The site on this target, a DUF4097 family beta strand repeat-containing protein from Xanthomonas, offers few large side chains to grip. Its strands and loops are rich in glycine, alanine and other small residues, so a partner has to satisfy exposed backbone while covering a few hydrophobic groups.

Target sequence: MSSGRMTLGTVSGQLNAPAGASGLVAVESVSGDIRLDAGQVSQLRAQSVSGATALTVAWLAPGGSIAAESVSGTMTLGVPRNLSAALDVDVFSGDIRSVAGNVERREYGPGKHLKATLGAGNGDVKLESHSGSVRIDYTN

Starting 67-residue minibinder: GPPSMRVVFDGPVESVEQVPEDPDDPFVTFPAVDDGSYVRALRDDVASSSAELLPDGSAEVRIDFVD

Computed backbone of the complex, before any changes:
């Protein structure tokens, strides 16, 4: 099994990881932008204050997880059409755009959420933002 | 197969050098001084690694993982 623990981070820089990240991957930013094209992940975790974070994943292990949070940074996640995961997205004052699931306003108070089951639902994808927007696209 | 990871610090970057080895630190780490950028990976997974300043002012870190 090719697994590792790797972390990419920045305060104000711009990072581009176009290939090779896999296994247990963490991404963190204050105001810099990060683009990461990951391969096969068991856990992908991303945290941002105001930097934009653009992630793709080629494959998510069964029982694996993708979790991303931001305060105001925009988050984009690209997944393959055959992704198997439960999807859970929450924003307070930002927007959600997704190729899967329906965006719903909260009954009380501001905010939008989206829940969907992709494929067999074997993994988990959770995206949260306060005022950033969240976008989920297919990579193929 | 054994992947190789590339990470580009878009720069301009003044320097990027591997943090010296420390027995209490299980990671290989490449920090950039200017903007707080860094890459790190678990040492036991790394076969080789390097960093290079590029002519356009960016830097590239490459990490080759064990098979």
């Amino acid at each position: 099994m090719s697994s590792g623990r790797m972390t990419l981070g920045t305060v104000s820089g711009q990072l581009n990881a176009p290939a090779g990240a896999s296994g247990l991957v963490a991404v963190e930013s204050v105001s810099g932008d990060i683009r990461l094209d990951a391969g096969q992940v068991s856990q992908l975790r991303a945290q941002s204050v105001s930097g934009a974070t653009a992630l793709t994943v080629a494959w998510l292990a069964p029982g694996g997880s993708i979790a991303a949070e931001s305060v105001s940074g925009t988050m984009t996640l690209g997944v393959p059409r055959n992704l198997s995961a439960a999807l859970d997205v929450d924003v307070f004052s930002g927007d959600i755009r997704s190729v899967a699931g329906n965006v719903e306003r909260r009954e009380y108070g501001p905010g939008k959420h989206l829940k969907a089951t992709l494929g067999a639902g074997n993994g988990d994808v959770k995206l949260e933002s306060h005022s950033g927007s969240v976008r989920i696209d297919y990579t193929n | 197969g054994p992947p190789s990871m590339r990470v580009v610090f878009d720069g301009p970057v003044e320097s990027v050098e591997q943090v010296p080895e420390d027995p209490d630190d299980p990671f290989v780490t490449f920090p950039a001084v200017d903007d707080g950028s860094y890459v790190r990976a678990l040492r036991d997974d790394v076969a080789s690694s390097s960093a290079e300043l590029l002519p356009d002012g960016s830097a590239e870190v490459r990490i080759d993982f064990v098979d």

All structures and binding changes here come from a computational model judging predicted interfaces, and none is measured.

The starting binder, the first incumbent, pairs its strand 1 with the target's Gln14 to Ala19 and its strand 3 with the target's Arg5 to Gly9. Each mutant is made from the incumbent and compared with it.

With R6K/V8T in place, the binder is predicted to bind far worse. Its strand 1 residues Arg6 and Val8 form backbone hydrogen bonds with target Ala19 and Asn16, whereas the mutant has no reliable placement. Lysine and threonine offer the same backbone groups, so these contacts do not explain the loss.

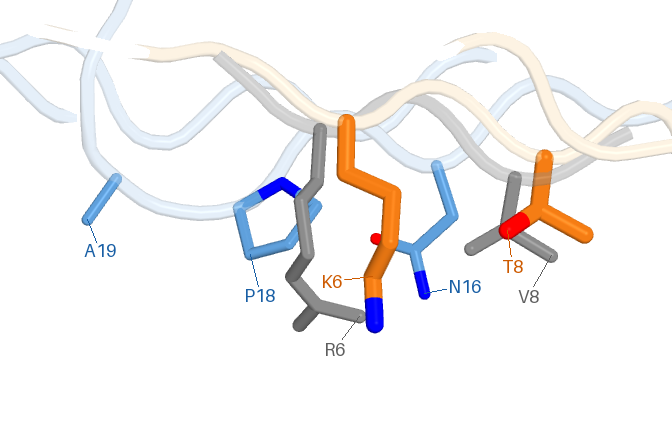
R6K/V8T beside target Asn16, Pro18 and Ala19, with old side chains gray, new ones orange and target residues blue. Here and below, any dashes link polar atoms that lie close in one sampled model; the text counts only contacts that most of the models share.

The model estimates that D35N/Y38F/L54H sharply diminishes binding. Binder Asp35 hydrogen-bonds along target Thr10 to Ser12, Tyr38 covers target Thr7 to Gly9 and hydrogen-bonds to Glu28, and Leu54 in strand 4 has no lasting contact. The mutant cannot be docked with confidence, leaving the cause open.

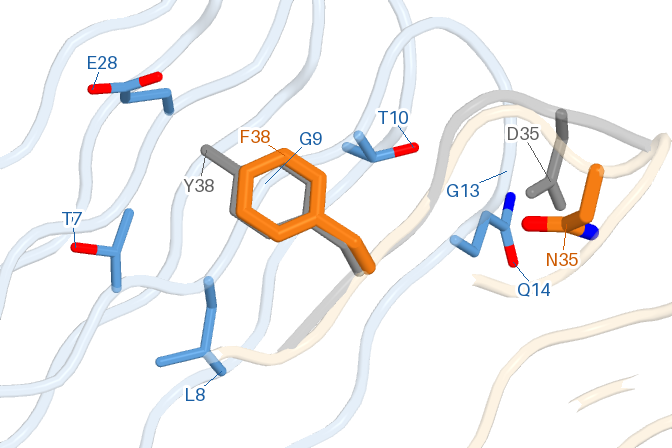
Y38F and D35N near target Thr7 to Thr10, Gly13, Gln14 and Glu28.

For P3K/R40I/A41F, the computed outcome is strongly negative. Binder Arg40 pairs with the backbone of target Thr7, while Pro3 and Ala41 only graze the target. No dependable complex emerges. Bulkier phenylalanine might crowd target Arg5 and Met6, but no replacement is tested alone.

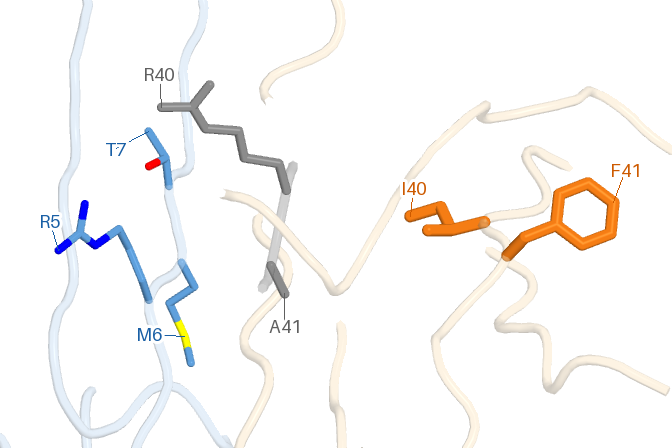
A41F and R40I on the earlier pose, with target Arg5, Met6 and Thr7.

With V7T/D35N applied, predicted binding is roughly maintained. Binder Thr7, shaped much like valine, still rests on target Leu8, which binder Met5 now also reaches. In the binder's loop, Asn35 loses the bond to target Thr10 but keeps the backbone bonds to Val11 and Ser12. The incumbent stays.

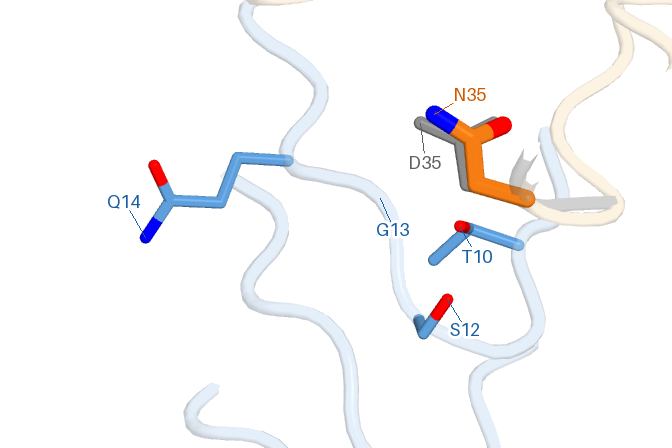
D35N beside target Thr10, Ser12, Gly13 and Gln14.

For the L42Q/D45N mutant, the modelled strength of binding shrinks. Binder Gln42 keeps leucine's backbone bond to target Arg5 but no longer packs against it, while Asn45 meets target Gly4 as aspartate does. The likelier cost is the loss of a nonpolar surface against arginine's long stem.

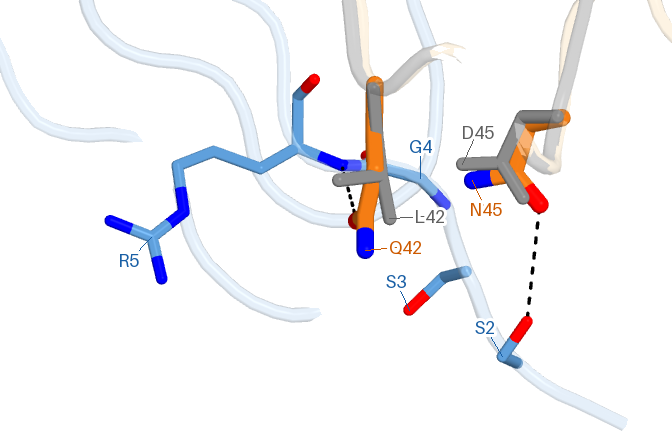
D45N and L42Q beside target Ser2 to Arg5.

Predicted affinity after D10S/R40E is greatly reduced. In the incumbent, binder Asp10 lies against target Gln14 and bonds to its backbone, and Arg40 pairs with target Thr7. The mutant's position is uncertain. Reversing the charge at 40 could repel target Glu28, though no contact shows this.

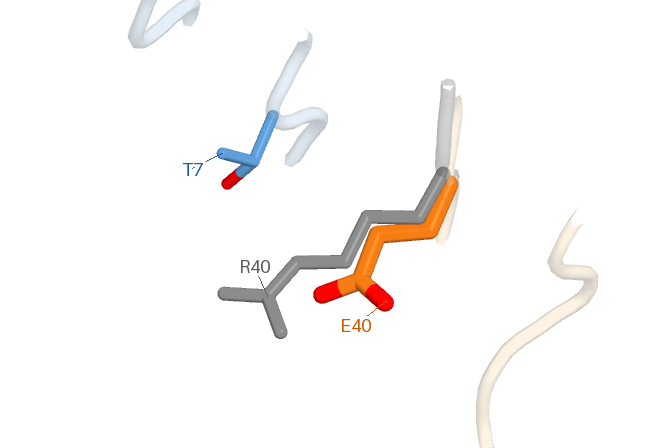
R40E beside target Thr7.

The binder carrying D10K/G36A is expected to bind much less well. Asp10, the partner of target Gln14, reverses its charge, and Gly36, which skims target Gly9 to Val11, gains a methyl group. No trustworthy pose results. Glycine may supply the close approach or flexibility needed at the start of strand 3.

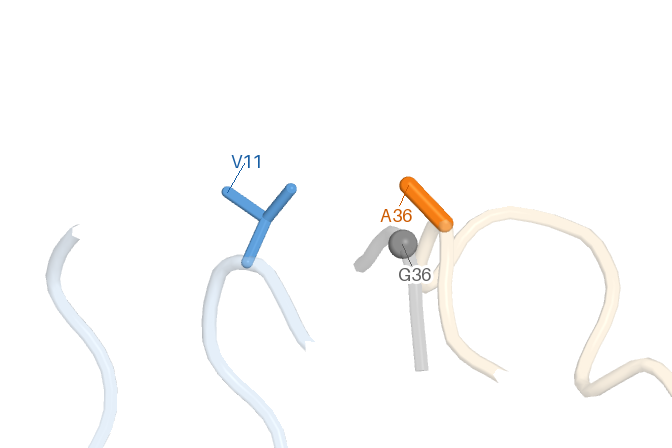
G36A beside target Val11.

The model estimates that V7I/D45Q diminishes binding. The binder docks differently: Ile7 leaves target Leu8 to brush Val11 to Gly13 and Leu36, and Gln45 leaves target Gly4 for faint contact with Pro18, Ser22 and Gly23. Both side chains are longer, and either may fit the original arrangement poorly.

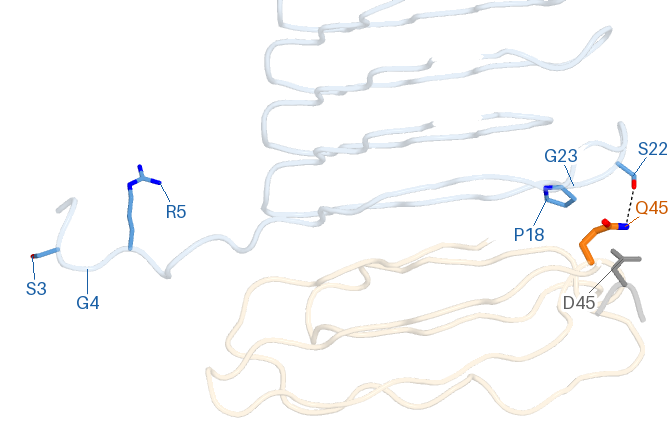
D45Q with target Ser3 to Arg5, Pro18, Ser22 and Gly23.

The computed outcome of F9I/F27S/D45N is strongly negative. In the incumbent, binder Phe9 covers target Leu15, Phe27 in strand 2 just reaches target Arg5, and Asp45 meets target Gly4. The mutant finds no convincing placement. Removing both rings could weaken the interface or the binder's own core.

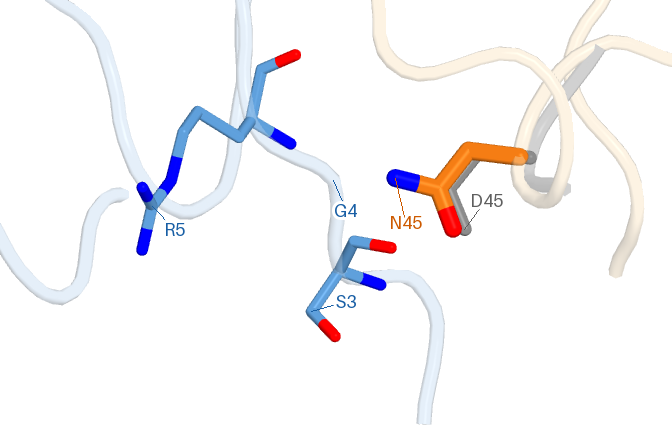
D45N on the earlier pose, with target Ser3, Gly4 and Arg5.

With P31E/D35N applied, predicted binding is enhanced, and this mutant becomes the incumbent. Binder Asn35 again gives up the bond to target Thr10, and position 31 has no steady contact before or after. However, binder Gly36 gains a backbone bond to target Val11, and Val39 now packs against target Leu8. Since D35N brings no gain alongside V7T, removing proline from strand 2 may help indirectly, by letting the sheet settle.

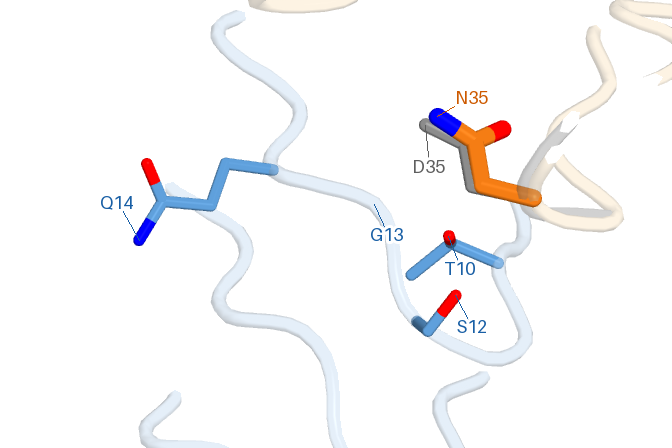
D35N with target Thr10, Ser12, Gly13 and Gln14.

For the N35F/R40Y mutant, the predicted strength of binding shrinks sharply. Binder Phe35 loses the backbone bonds to target Val11 and Ser12. Tyr40 moves from target Thr7 to Leu8, Gly9 and Glu28, where binder Tyr38 sits in the incumbent, suggesting that the strand has slipped. Binder Arg6 also loses its bond to target Ala19, and Val7 its contact with target Leu8.

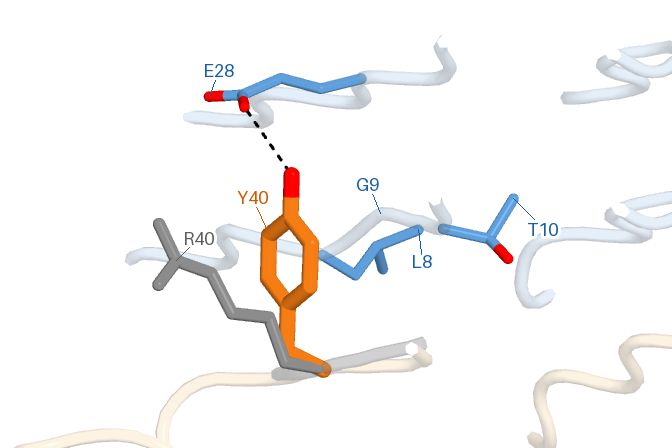
R40Y with target Leu8, Gly9, Thr10 and Glu28, the old binder overlaid on the new pose.

Computed affinity after N35S/Y38F is improved, and both replacements carry forward. Binder Ser35 keeps the backbone bonds to target Val11 and Ser12 but no longer packs on Gly13. Phe38 still covers target Thr7 to Gly9 and pairs with Gly9, losing the hydrogen bond to Glu28. The contacts do not explain the gain, but the hydroxyl appears dispensable. With D35N and Y38F each now accepted, suspicion for the earlier triple mutant falls on L54H.

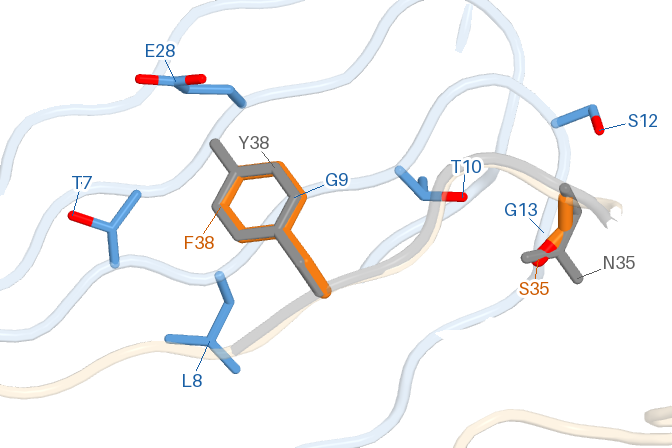
Y38F and N35S with target Thr7 to Thr10, Ser12, Gly13 and Glu28.

With V7I/G36A/R40L in place, the binder is predicted to bind far worse. It docks elsewhere, with Ala36 exchanging target Val11 for Val30, and Leu40 exchanging target Thr7 for Ala26 and Glu28. Binder Ile7 again leaves target Leu8 for the area around Val11 to Gly13. That repetition suggests isoleucine disfavors the original pose, though it is never isolated.

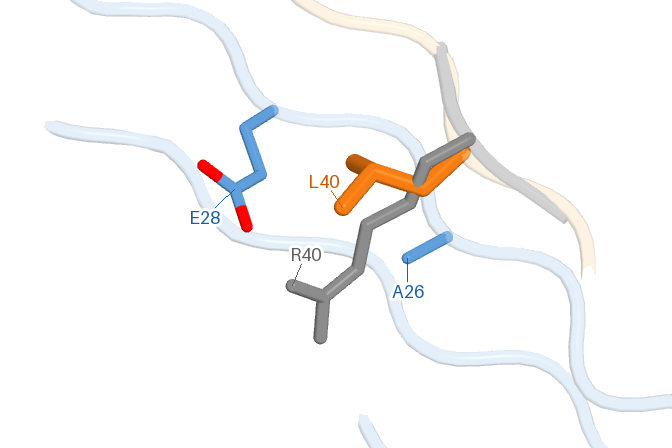
R40L with target Ala26 and Glu28, the old binder overlaid on the new pose.

The model estimates that V7A/S35I greatly diminishes binding. The incumbent's Val7 contacts target Leu8 and its Ser35 pairs with target Val11 and Ser12, but the mutant has no well-defined pose. Alanine may be too short to reach the leucine, and branched isoleucine may strain the binder's loop.

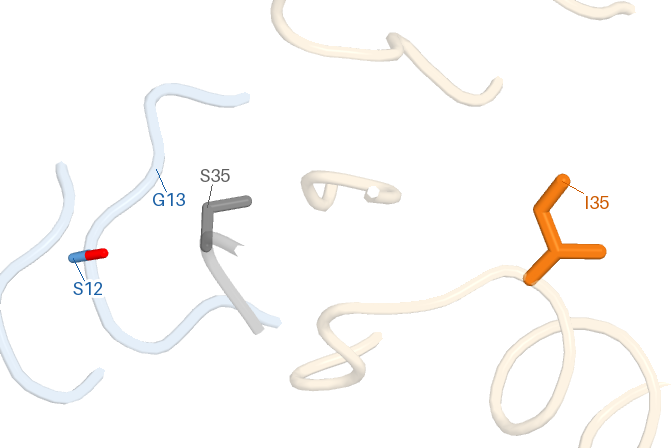
S35I on the earlier pose, with target Ser12 and Gly13.

For R40Y/L42M/D45E, the computed outcome is strongly negative. Binder Tyr40 again moves from target Thr7 to Gly9 and Glu28, and Met42 follows from target Arg5 to Thr7. Glu45, replacing an aspartate that has little contact, gains a salt bridge to target Arg5 and hydrogen bonds to Thr7. These apparently cannot compensate for the altered strand pairing.

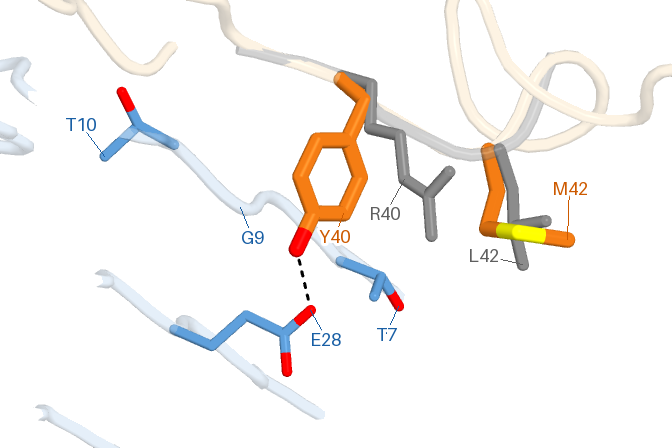
R40Y and L42M with target Thr7, Gly9, Thr10 and Glu28, the old binder overlaid on the new pose.

With M5L/V33T/R40N applied, predicted binding is enhanced, and the mutant becomes the incumbent. Binder Leu5 keeps methionine's contacts with target Met6, Gly20 and Ala21, and loop position 33 still has no steady contact. Asn40 gives up arginine's packing on target Thr7 but keeps the pairing and adds a side-chain hydrogen bond to its backbone. That bond may contribute, as may new packing of binder Arg6, Phe27 and Ser37 against target Pro18, Arg5 and Thr10, respectively.

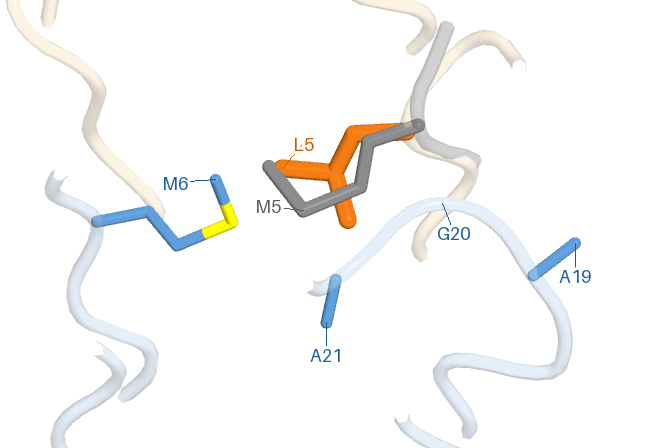
M5L beside target Met6, Ala19, Gly20 and Ala21.

The best design overall carries M5L/P31E/V33T/D35S/Y38F/R40N. It is predicted to bind far better than the start, with a confidently modelled interface.

Final sequence: GPPSLRVVFDGPVESVEQVPEDPDDPFVTFEATDSGSFVNALRDDVASSSAELLPDGSAEVRIDFVD

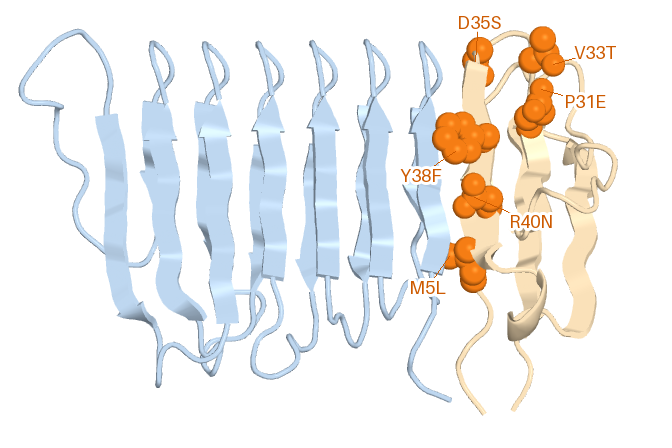
The final complex, with the target pale blue, the binder pale orange and side chains that differ from the start as orange spheres.

The predictions favor a binder that keeps both strands in register. Binder positions 6, 8 and 10 pair with target Ala19, Asn16 and Gln14, while 35, 36, 38, 40 and 42 follow the target from Ser12 back to Arg5. Nonpolar side chains complete the interface: Leu5 and Phe65 on target Met6, Val7 and Val39 on Leu8, Phe9 on Leu15, Phe38 over Thr7 to Gly9, and Leu42 on Arg5. The favored binder also has a small polar residue at 35, glycine at 36, a valine-sized group at 7 and asparagine at 40.

The predictions disfavor mutants with large hydrophobic residues at binder positions 35 or 40, isoleucine or alanine at 7, glutamine at 42, or a replacement for Asp10. Each comes with other changes, so these cautions are inferences. Above all, they argue against gaining side-chain contacts at the cost of the backbone pairing.